Designing a nanobody against a bacterial metal-sulfur cluster assembly factor

How does a binder grip a surface where acidic side chains lie among hydrophobic ones? Covering hydrophobic groups is generally favorable, but stripping water from a carboxylate is costly unless a polar partner replaces it. This site on a bacterial metal-sulfur cluster assembly factor poses both problems across its helices, strand and loops.

Target sequence: MSETLAPSQELLLEWLQPVQDPEMLTSLVDLGLIYNIFLDGDAATVKMTLTTPACPSAGYLMQQVKNRLLEHPAVNKADVQLVFEPKWDPATMASDEVKDKLGIW

Starting nanobody: QVQLQESGGGLVQAGGSLRLSCAASGYTSYISKMGWYRQAPGKEREFVAAINRRGRTNYADSVKGRFTISRDNAKNTVYLQMNSLKPEDTAVYYCAAQSYVLLGRDYWGQGTQVTVSS

Computed backbone of the complex, before any changes:
Amino acid sequence: MSETLAPSQELLLEWLQPVQDPEMLTSLVDLGLIYNIFLDGDAATVKMTLTTPACPSAGYLMQQVKNRLLEHPAVNKADVQLVFEPKWDPATMASDEVKDKLGIW
Amino acid sequence: QVQLQESGGGLVQAGGSLRLSCAASGYTSYISKMGWYRQAPGKEREFVAAINRRGRTNYADSVKGRFTISRDNAKNTVYLQMNSLKPEDTAVYYCAAQSYVLLGRDYWGQGTQVTVSS
């Protein structure tokens, strides 16, 4: 019963839609920066990357993801991990709309 | 999870036409590209046509001018209109969908047989 109330991976991902990269003003989800998200019991884990490895906003973005996860009723603990493998590639990882903004085909 | 269901395959004489459909169900919010691949017996699966959410199309050279891909985003369905069919088009046609999230994911249908008799 509680398992049927737990959000799917896709629903957790949609939950993160409002979290934006402040420079691009674009959802981290549509940028393809969320590499993995899962819930183990009530503990959520996100593996995410950055548009550049030296992004000065990294701490801010990770905190915004964490805060957003903790707003979900199924989530009581959140762990946000920064990863750089594979290297971010918007040509394969970003939405069609983002690719149009970036001029990538 | 995304499920893809093809329909519209069958037997047709050379020069004839068929229209394939593929309906996506499940969590379709992040599906960007949908398309068709085909595999003839003893051959590798090959690309046929694809269309993204904004309507941009791409075709294999062997089908350009004869096949037209289209998409109804509201129904999460892609169509392949196949005209001027040749015996060389005989294959199992697979619907494919690509998600751009979570490092990208590919989804495949079970396939529908298209047989073009000479």
């Amino acid at each position: 019963m509680s398992e049927t109330l737990a959000p799917s991976q896709e629903l957790l991902l949609e939950w993160l839609q409002p979290v934006q990269d402040p420079e691009m003003l674009t959802s981290l989800v549509d940028l393809g920066l969320i590499y993995n998200i899962f819930l183990d019991g009530d503990a959520a884990t996100v593996k995410m990357t950055l548009t550049t490895p030296a992004c000065p906003s990294a701490g801010y973005l990770m905190q915004q993801v964490k805060n957003r996860l903790l707003e979900h009723p199924a989530v009581n603990k959140a762990d946000v991990q920064l990863v750089f493998e594979p290297k971010w590639d918007p040509a394969t990882m970003a939405s069609d709309e983002v690719k149009d903004k970036l001029g990538i085909w | 999870q995304v499920q893809l269901q093809e329909s519209g395959g069958g037997l047709v004489q050379a020069g004839g036409s068929l229209r394939l459909s593929c309906a996506a169900s499940g969590y379709t919010s992040y599906i960007s590209k949908m398309g068709w691949y085909r595999q003839a017996p003893g051959k590798e699966r090959e690309f046929v046509a694809a269309i993204n959410r904004r309507g941009r199309t791409n075709y294999a050279d062997s089908v350009k001018g004869r096949f037209t891909i289209s998409r109804d985003n509201a129904k999460n369905t892609v169509y392949l209109q196949m005209n001027s069919l040749k015996p060389e088009d005989t294959a199992v046609y697979y619907c494919a969908a690509q998600s751009y999230v979570l490092l990208g994911r590919d989804y495949w249908g079970q396939g529908t047989q298209v047989t073009v008799s000479s």

All structures and changes in binding described here are computed, and none has been checked by experiment.

At the start, the binder's CDR1 loop meets the target helix around E14, CDR2 faces target D96, D100 and W105, and CDR3 reaches target L13, D30 and Y35. Each variant is made from the incumbent, the best design so far, and compared with it. Mutations are always in the binder.

1. Binder Y27 lies against target E10 and L11 and hydrogen-bonds to E14 and the E10 backbone, while binder N52 touches target D96. Gain, loss or no change from Y27->N/N52->H? A predicted loss. No reliable bound structure emerges, though asparagine may be too short to replace the tyrosine's contacts.

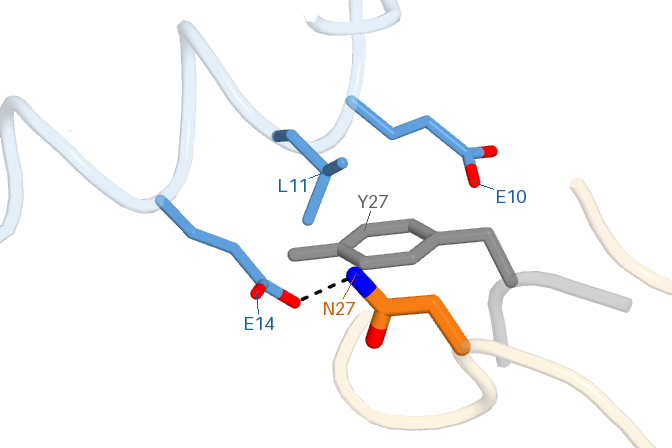
Y27->N near target E10, L11 and E14, with the old side chain gray, the new one orange and target residues blue. Dashes in these pictures mark polar contacts in a single prediction; only those that persist from model to model count as bonds in the text.

2. Binder Y100 hydrogen-bonds to target D30 and rests on D30, A94 and S95; binder L103 meets target Y35 and P86. Is Y100->H/L103->G likely to gain or lose affinity? It is predicted to lose affinity. Its placement is uncertain, but glycine removes a hydrophobic side chain and may loosen CDR3.

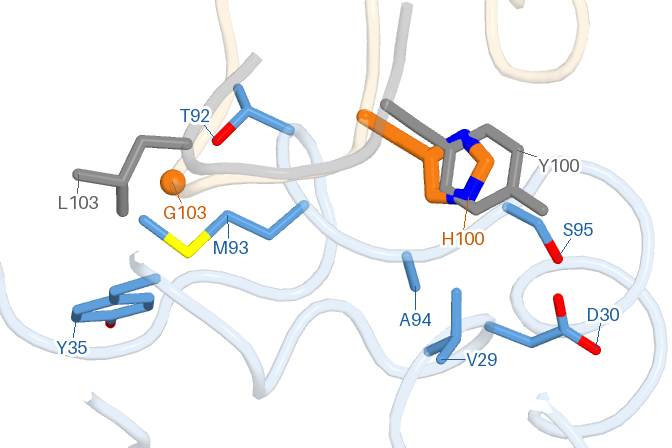
Y100->H/L103->G near target D30, Y35, A94 and S95.

3. Binder Y30 covers target L13, E14 and V29 and hydrogen-bonds to Q17, while binder L103 sits by target Y35 and P86. Does Y30->L/L103->F improve binding, or is it a liability? It is predicted to be a serious liability. The complex is not reliably modelled; leucine cannot supply the hydrogen bond, and phenylalanine may fit poorly.

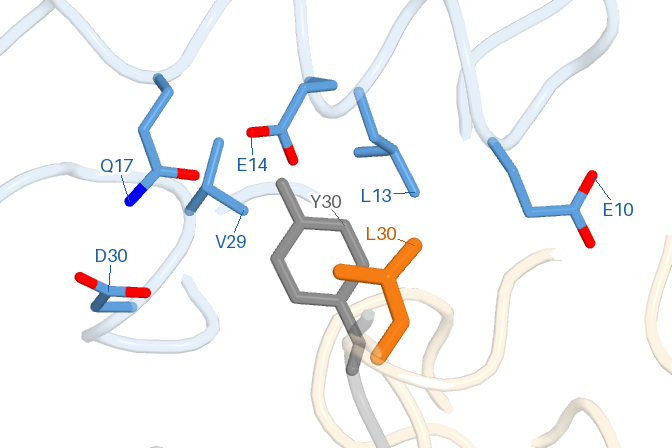
Y30->L near target L13, E14, Q17 and V29.

4. Binder L102 nestles among target Q9, L13 and N36, and binder Y100 bonds to target D30. Would Y100->M/L102->W make a stronger or weaker binder? Much weaker, by prediction. With no dependable structure, the missing hydroxyl and the bulky indole are both only suspects.

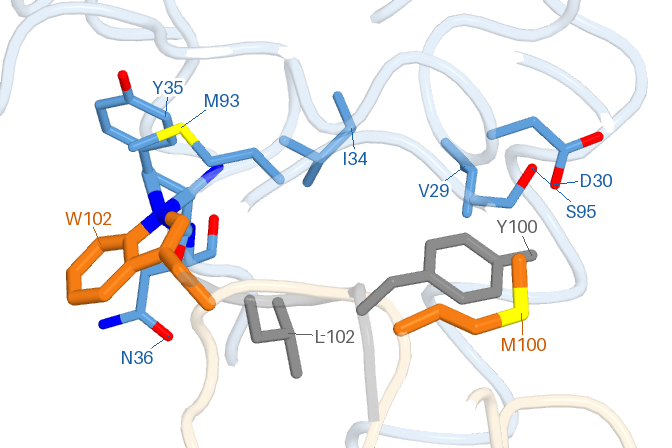
Y100->M/L102->W near target D30, Y35, N36 and S95.

5. Binder Y27 and L102 both touch the target helix running from Q9 to E14. Gain, loss or no change from Y27->W/L102->N? A large computed loss. The binding geometry is unresolved, but losing the tyrosine hydroxyl or putting an amide beside hydrophobic target L13 could be costly.

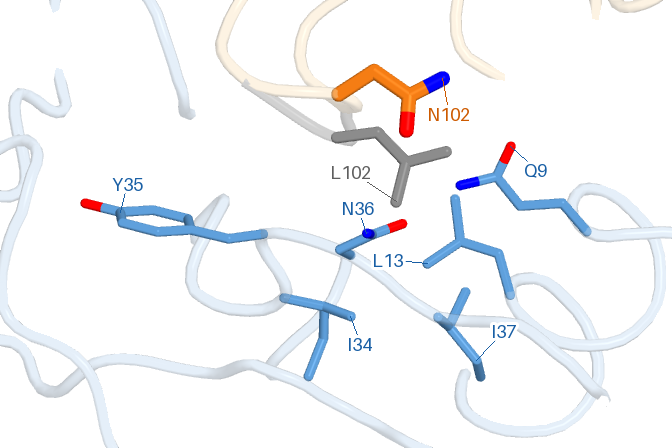
L102->N near target Q9, L13 and N36.

6. Binder L102 and L103 form a hydrophobic pair against target L13, Y35 and their neighbors. Should affinity rise or fall with L102->F/L103->P? It is expected to fall sharply. No trustworthy arrangement is found; the aromatic ring may crowd the site, or proline may distort the loop.

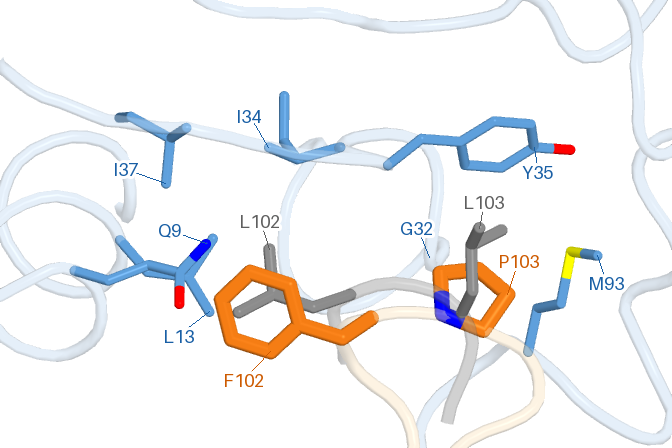
L102->F/L103->P near target Q9, L13 and Y35.

7. Binder R53 makes a backbone hydrogen bond with target D96, and binder N58 has no lasting contact. Does R53->K/N58->K help binding or hurt it? It helps in the prediction, and this variant becomes the incumbent. K53 keeps the bond and settles against target D96, while K58 reaches target W105. Binder K33 also gains packing with target W105, and binder R54 with target D100. Lysine's methylene chain plausibly suits the indole, though neither mutation is tested alone.

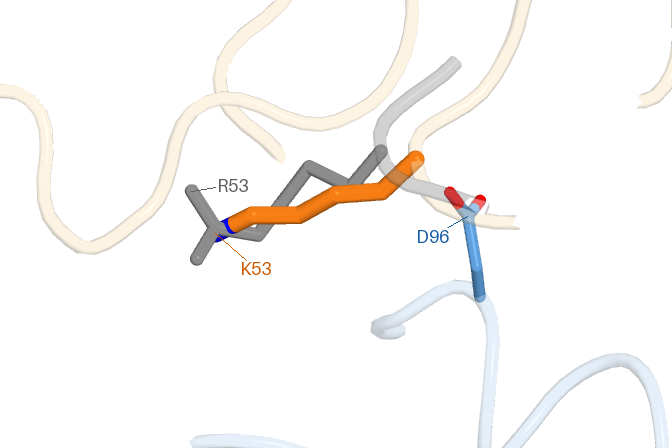
R53->K beside target D96.

8. Binder R54 touches target D96 and forms a salt bridge with D100; binder R56 leans on target W105. Would you call R54->L/R56->S stronger or weaker? Stronger, as modelled, and both mutations are carried forward. L54 spreads over target D96, E97 and D100, S56 hydrogen-bonds to target W105, and binder A50 now touches that tryptophan too. Smaller side chains may let CDR2 seat more closely, outweighing the lost salt bridge.

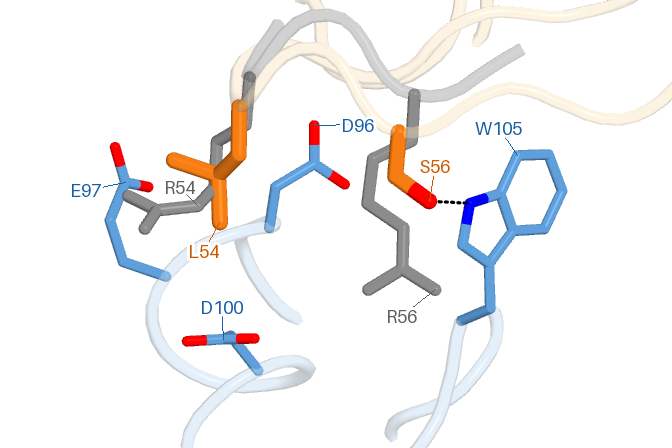
R54->L/R56->S near target D96, E97, D100 and W105.

9. Binder S32 only grazes target D96 and K99, and binder D106 makes no steady contact. Gain, loss or no change from S32->N/D106->E? A predicted loss. N32 adds hydrogen bonds to target D96 and the A94 backbone, binder K53 gains a salt bridge with target E97, and E106 stays unengaged. However, binder Y30 loses its bond to target Q17, and binder K33 its packing with target W105. The new contacts may come at the expense of better ones.

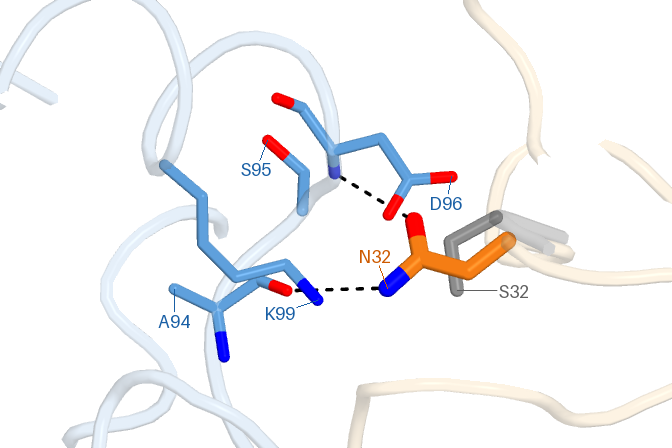
S32->N near target A94, S95, D96 and K99.

10. Binder L54 covers target D96, E97 and D100, while binder Y100 spans target D30 and M93 to S95. Is L54->I/Y100->R likely to gain or lose affinity? It is predicted to lose a great deal, and cannot be placed reliably. Arginine complements the charge of target D30 but may be a poor substitute for a flat phenol; isoleucine's branching could also matter.

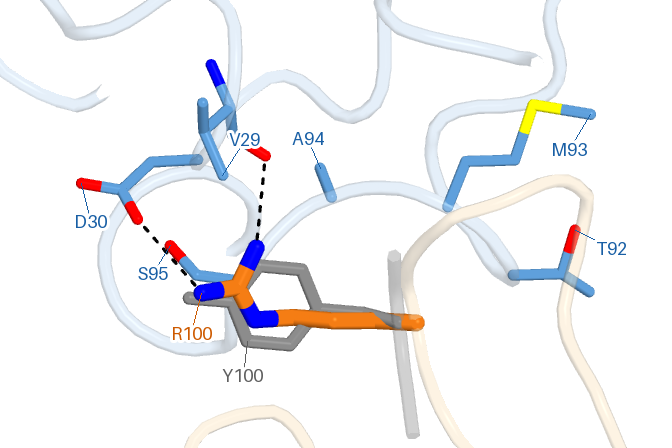
Y100->R near target D30, M93, A94 and S95.

11. Binder S56 hydrogen-bonds to target W105, as binder Y100 does to target D30. Is S56->R/Y100->H an improvement or a liability? A major predicted liability. Both new residues still touch their partners, but those bonds disappear, as does binder A50's contact with target W105. H100 bonds to the target M93 backbone instead, apparently too little compensation.

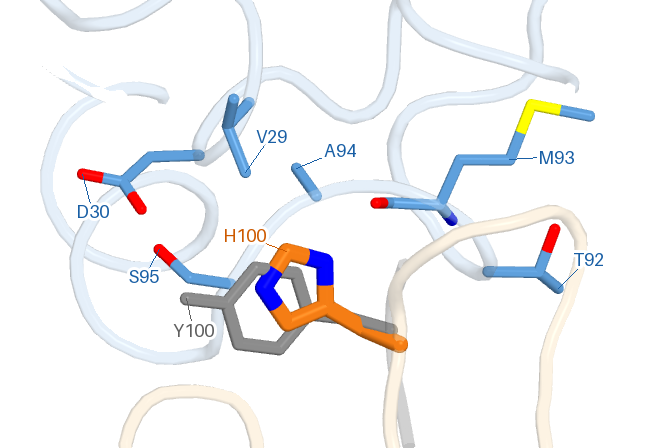
Y100->H near target D30, M93, A94 and S95.

12. Binder K33 lies on target W105 and bonds to its backbone, despite the like charge of target K99 nearby; binder L54 covers target D96, E97 and D100. Would K33->S/L54->R bind more strongly or more weakly? Far more weakly, by computation. R54 restores the salt bridge to target D100 and binder R105 bonds to target Q9, but S33 disengages. Target W105 also loses its contact with binder A50 and its bond to binder S56, suggesting that holding this tryptophan matters more than pairing charges.

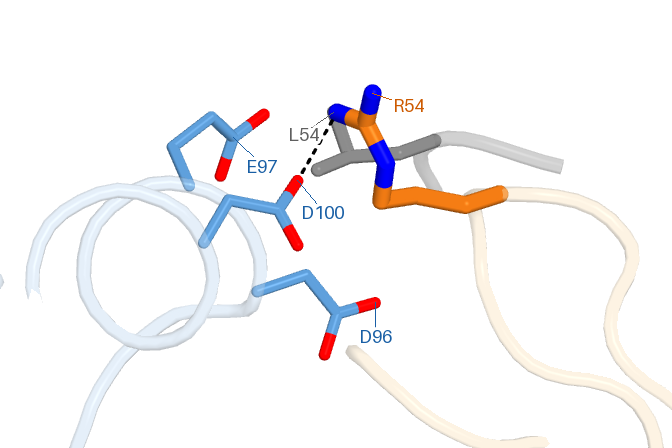
L54->R near target D96, E97 and D100.

13. Binder Y30 and Y100 hydrogen-bond to target Q17 and D30, respectively. Gain, loss or no change from Y30->F/Y100->H? A large predicted loss. The rings keep most of their packing and H100 bonds to the target M93 backbone, but both original bonds go, and binder A50 leaves target W105. At least one of the hydroxyls probably matters.

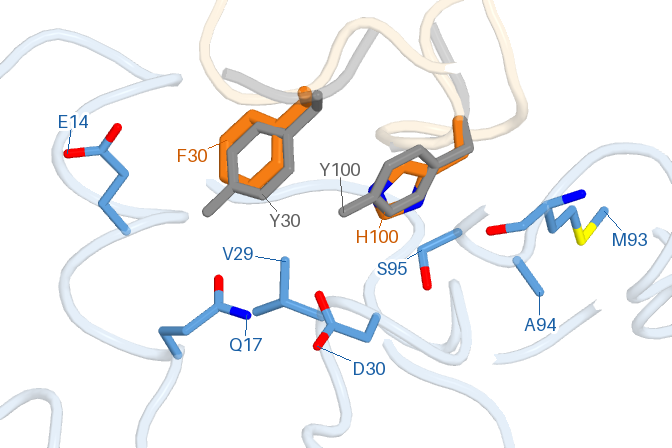
Y30->F/Y100->H near target E14, Q17, D30 and M93.

14. Binder S29 brushes target E14, and binder Q98 skims target A91, T92 and K99. Should S29->E/Q98->L raise or lower affinity? It is expected to lower it steeply. E29 puts a negative charge beside target E14, so repulsion is a likely cause. L98 remains marginal and offers target K99 no polar partner.

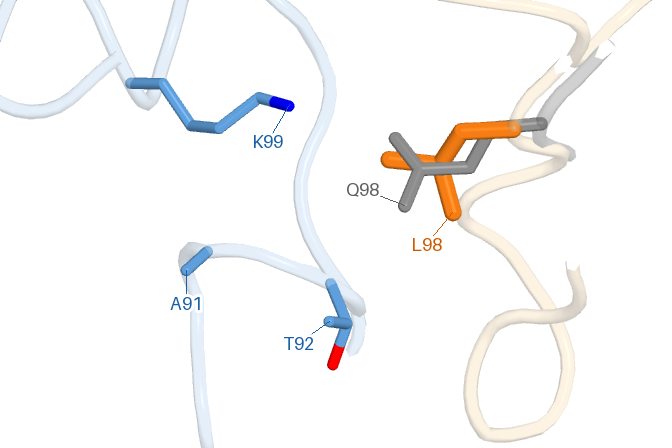
Q98->L near target A91, T92 and K99.

15. Binder K33 holds target W105, and binder L102 fits among target Q9, L13 and N36. Does K33->T/L102->M improve binding or impair it? It badly impairs predicted binding. M102 trades target Q9 for Y35, T33 makes no lasting contact, and the binder's A50 contact and S56 bond to target W105 vanish. As with serine, a short residue at 33 may undo that cluster.

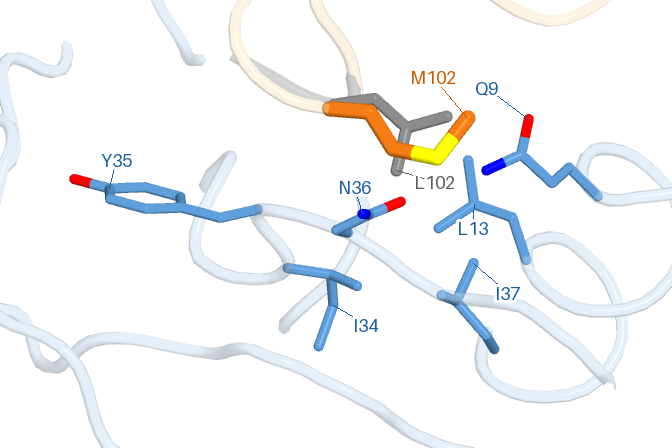
L102->M near target Q9, L13, Y35 and N36.

16. Binder T57 scarcely reaches target W105, while binder L103 rests on target Y35 and P86. Would you call T57->V/L103->W stronger or weaker? Much weaker, as modelled. V57 has no steady contact and W103 keeps the same partners, so the contacts do not explain a drop this large.

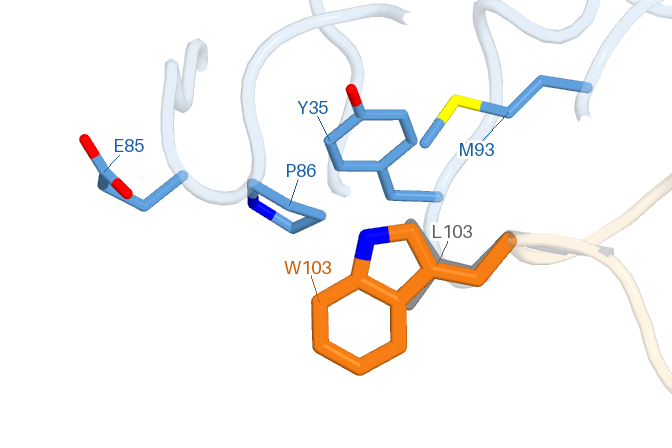
L103->W near target Y35, E85, P86 and M93.

17. Binder S29 and S99 make only glancing contact with target E14 and T92, respectively. Gain, loss or no change from S29->R/S99->I? A predicted gain, and this variant becomes the incumbent. R29 lies along target E14 and forms a salt bridge, while I99 stays peripheral. Charge pairing is the likely reason and agrees with the glutamate result at 29, although I99 may contribute.

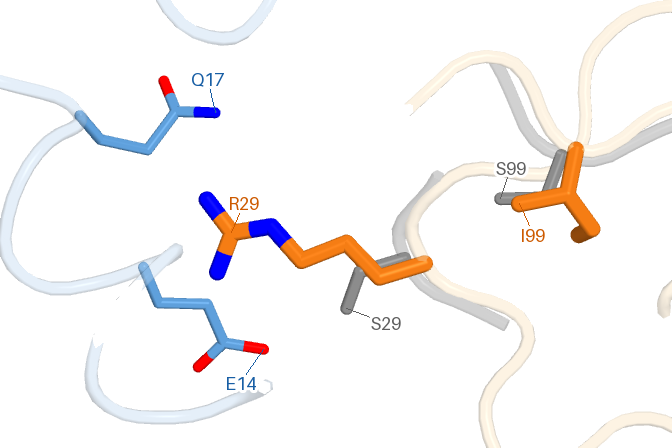
S29->R/S99->I with target E14 and Q17.

18. Binder R29 pairs with target E14, and binder L102 contacts target Q9, L13 and N36. Is R29->K/L102->V likely to gain or lose affinity? It is predicted to lose heavily, with no well-defined complex. Lysine keeps the charge, so the fault may lie in its different geometry or in valine's shorter reach.

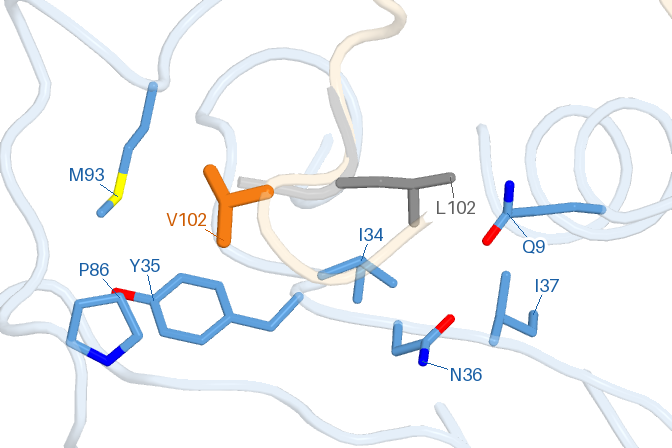
L102->V near target Q9, Y35 and N36.

19. Binder R29 bridges to target E14, while binder L54 lies across target D96, E97 and D100. Does R29->Y/L54->I improve binding, or is it a liability? A severe computed liability. The bound orientation is uncertain, but tyrosine cannot form the salt bridge, and isoleucine may fit the helix less well.

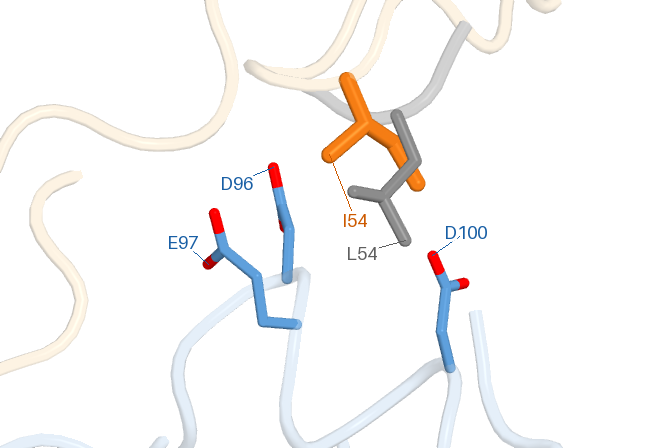
L54->I near target D96, E97 and D100.

The best design overall is variant 17, which carries S29->R/R53->K/R54->L/R56->S/N58->K/S99->I. It is predicted to bind far better than the start, and its interface is modelled with confidence.

Final sequence: QVQLQESGGGLVQAGGSLRLSCAASGYTRYISKMGWYRQAPGKEREFVAAINKLGSTKYADSVKGRFTISRDNAKNTVYLQMNSLKPEDTAVYYCAAQIYVLLGRDYWGQGTQVTVSS

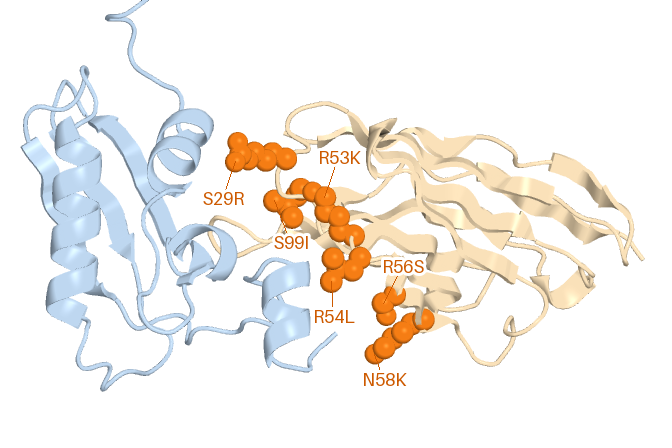
The final complex, with the target pale blue, the binder pale orange and side chains that differ from the start as orange spheres.

What does this target want? Because the mutations come in pairs, preferences at single positions are inferences. In CDR1, the predictions favor arginine at 29 opposite target E14, flanked by tyrosines at 27 and 30 that combine packing with hydrogen bonds. In CDR3, they favor tyrosine at 100 for target D30 and leucines at 102 and 103 for the surface around target L13 and Y35. Binder Q98 also hydrogen-bonds to target K99 in the final model.

Around target W105, they favor a binder cluster of K33, A50, S56 and K58, with binder K53 and L54 against the neighboring acidic helix. They disfavor variants that put an acid at 29, shorten K33, replace the interface tyrosines or reshape the leucines at 54, 102 and 103. Even on this acidic site, an added salt bridge appears worthwhile only when the surrounding packing and hydrogen bonds survive.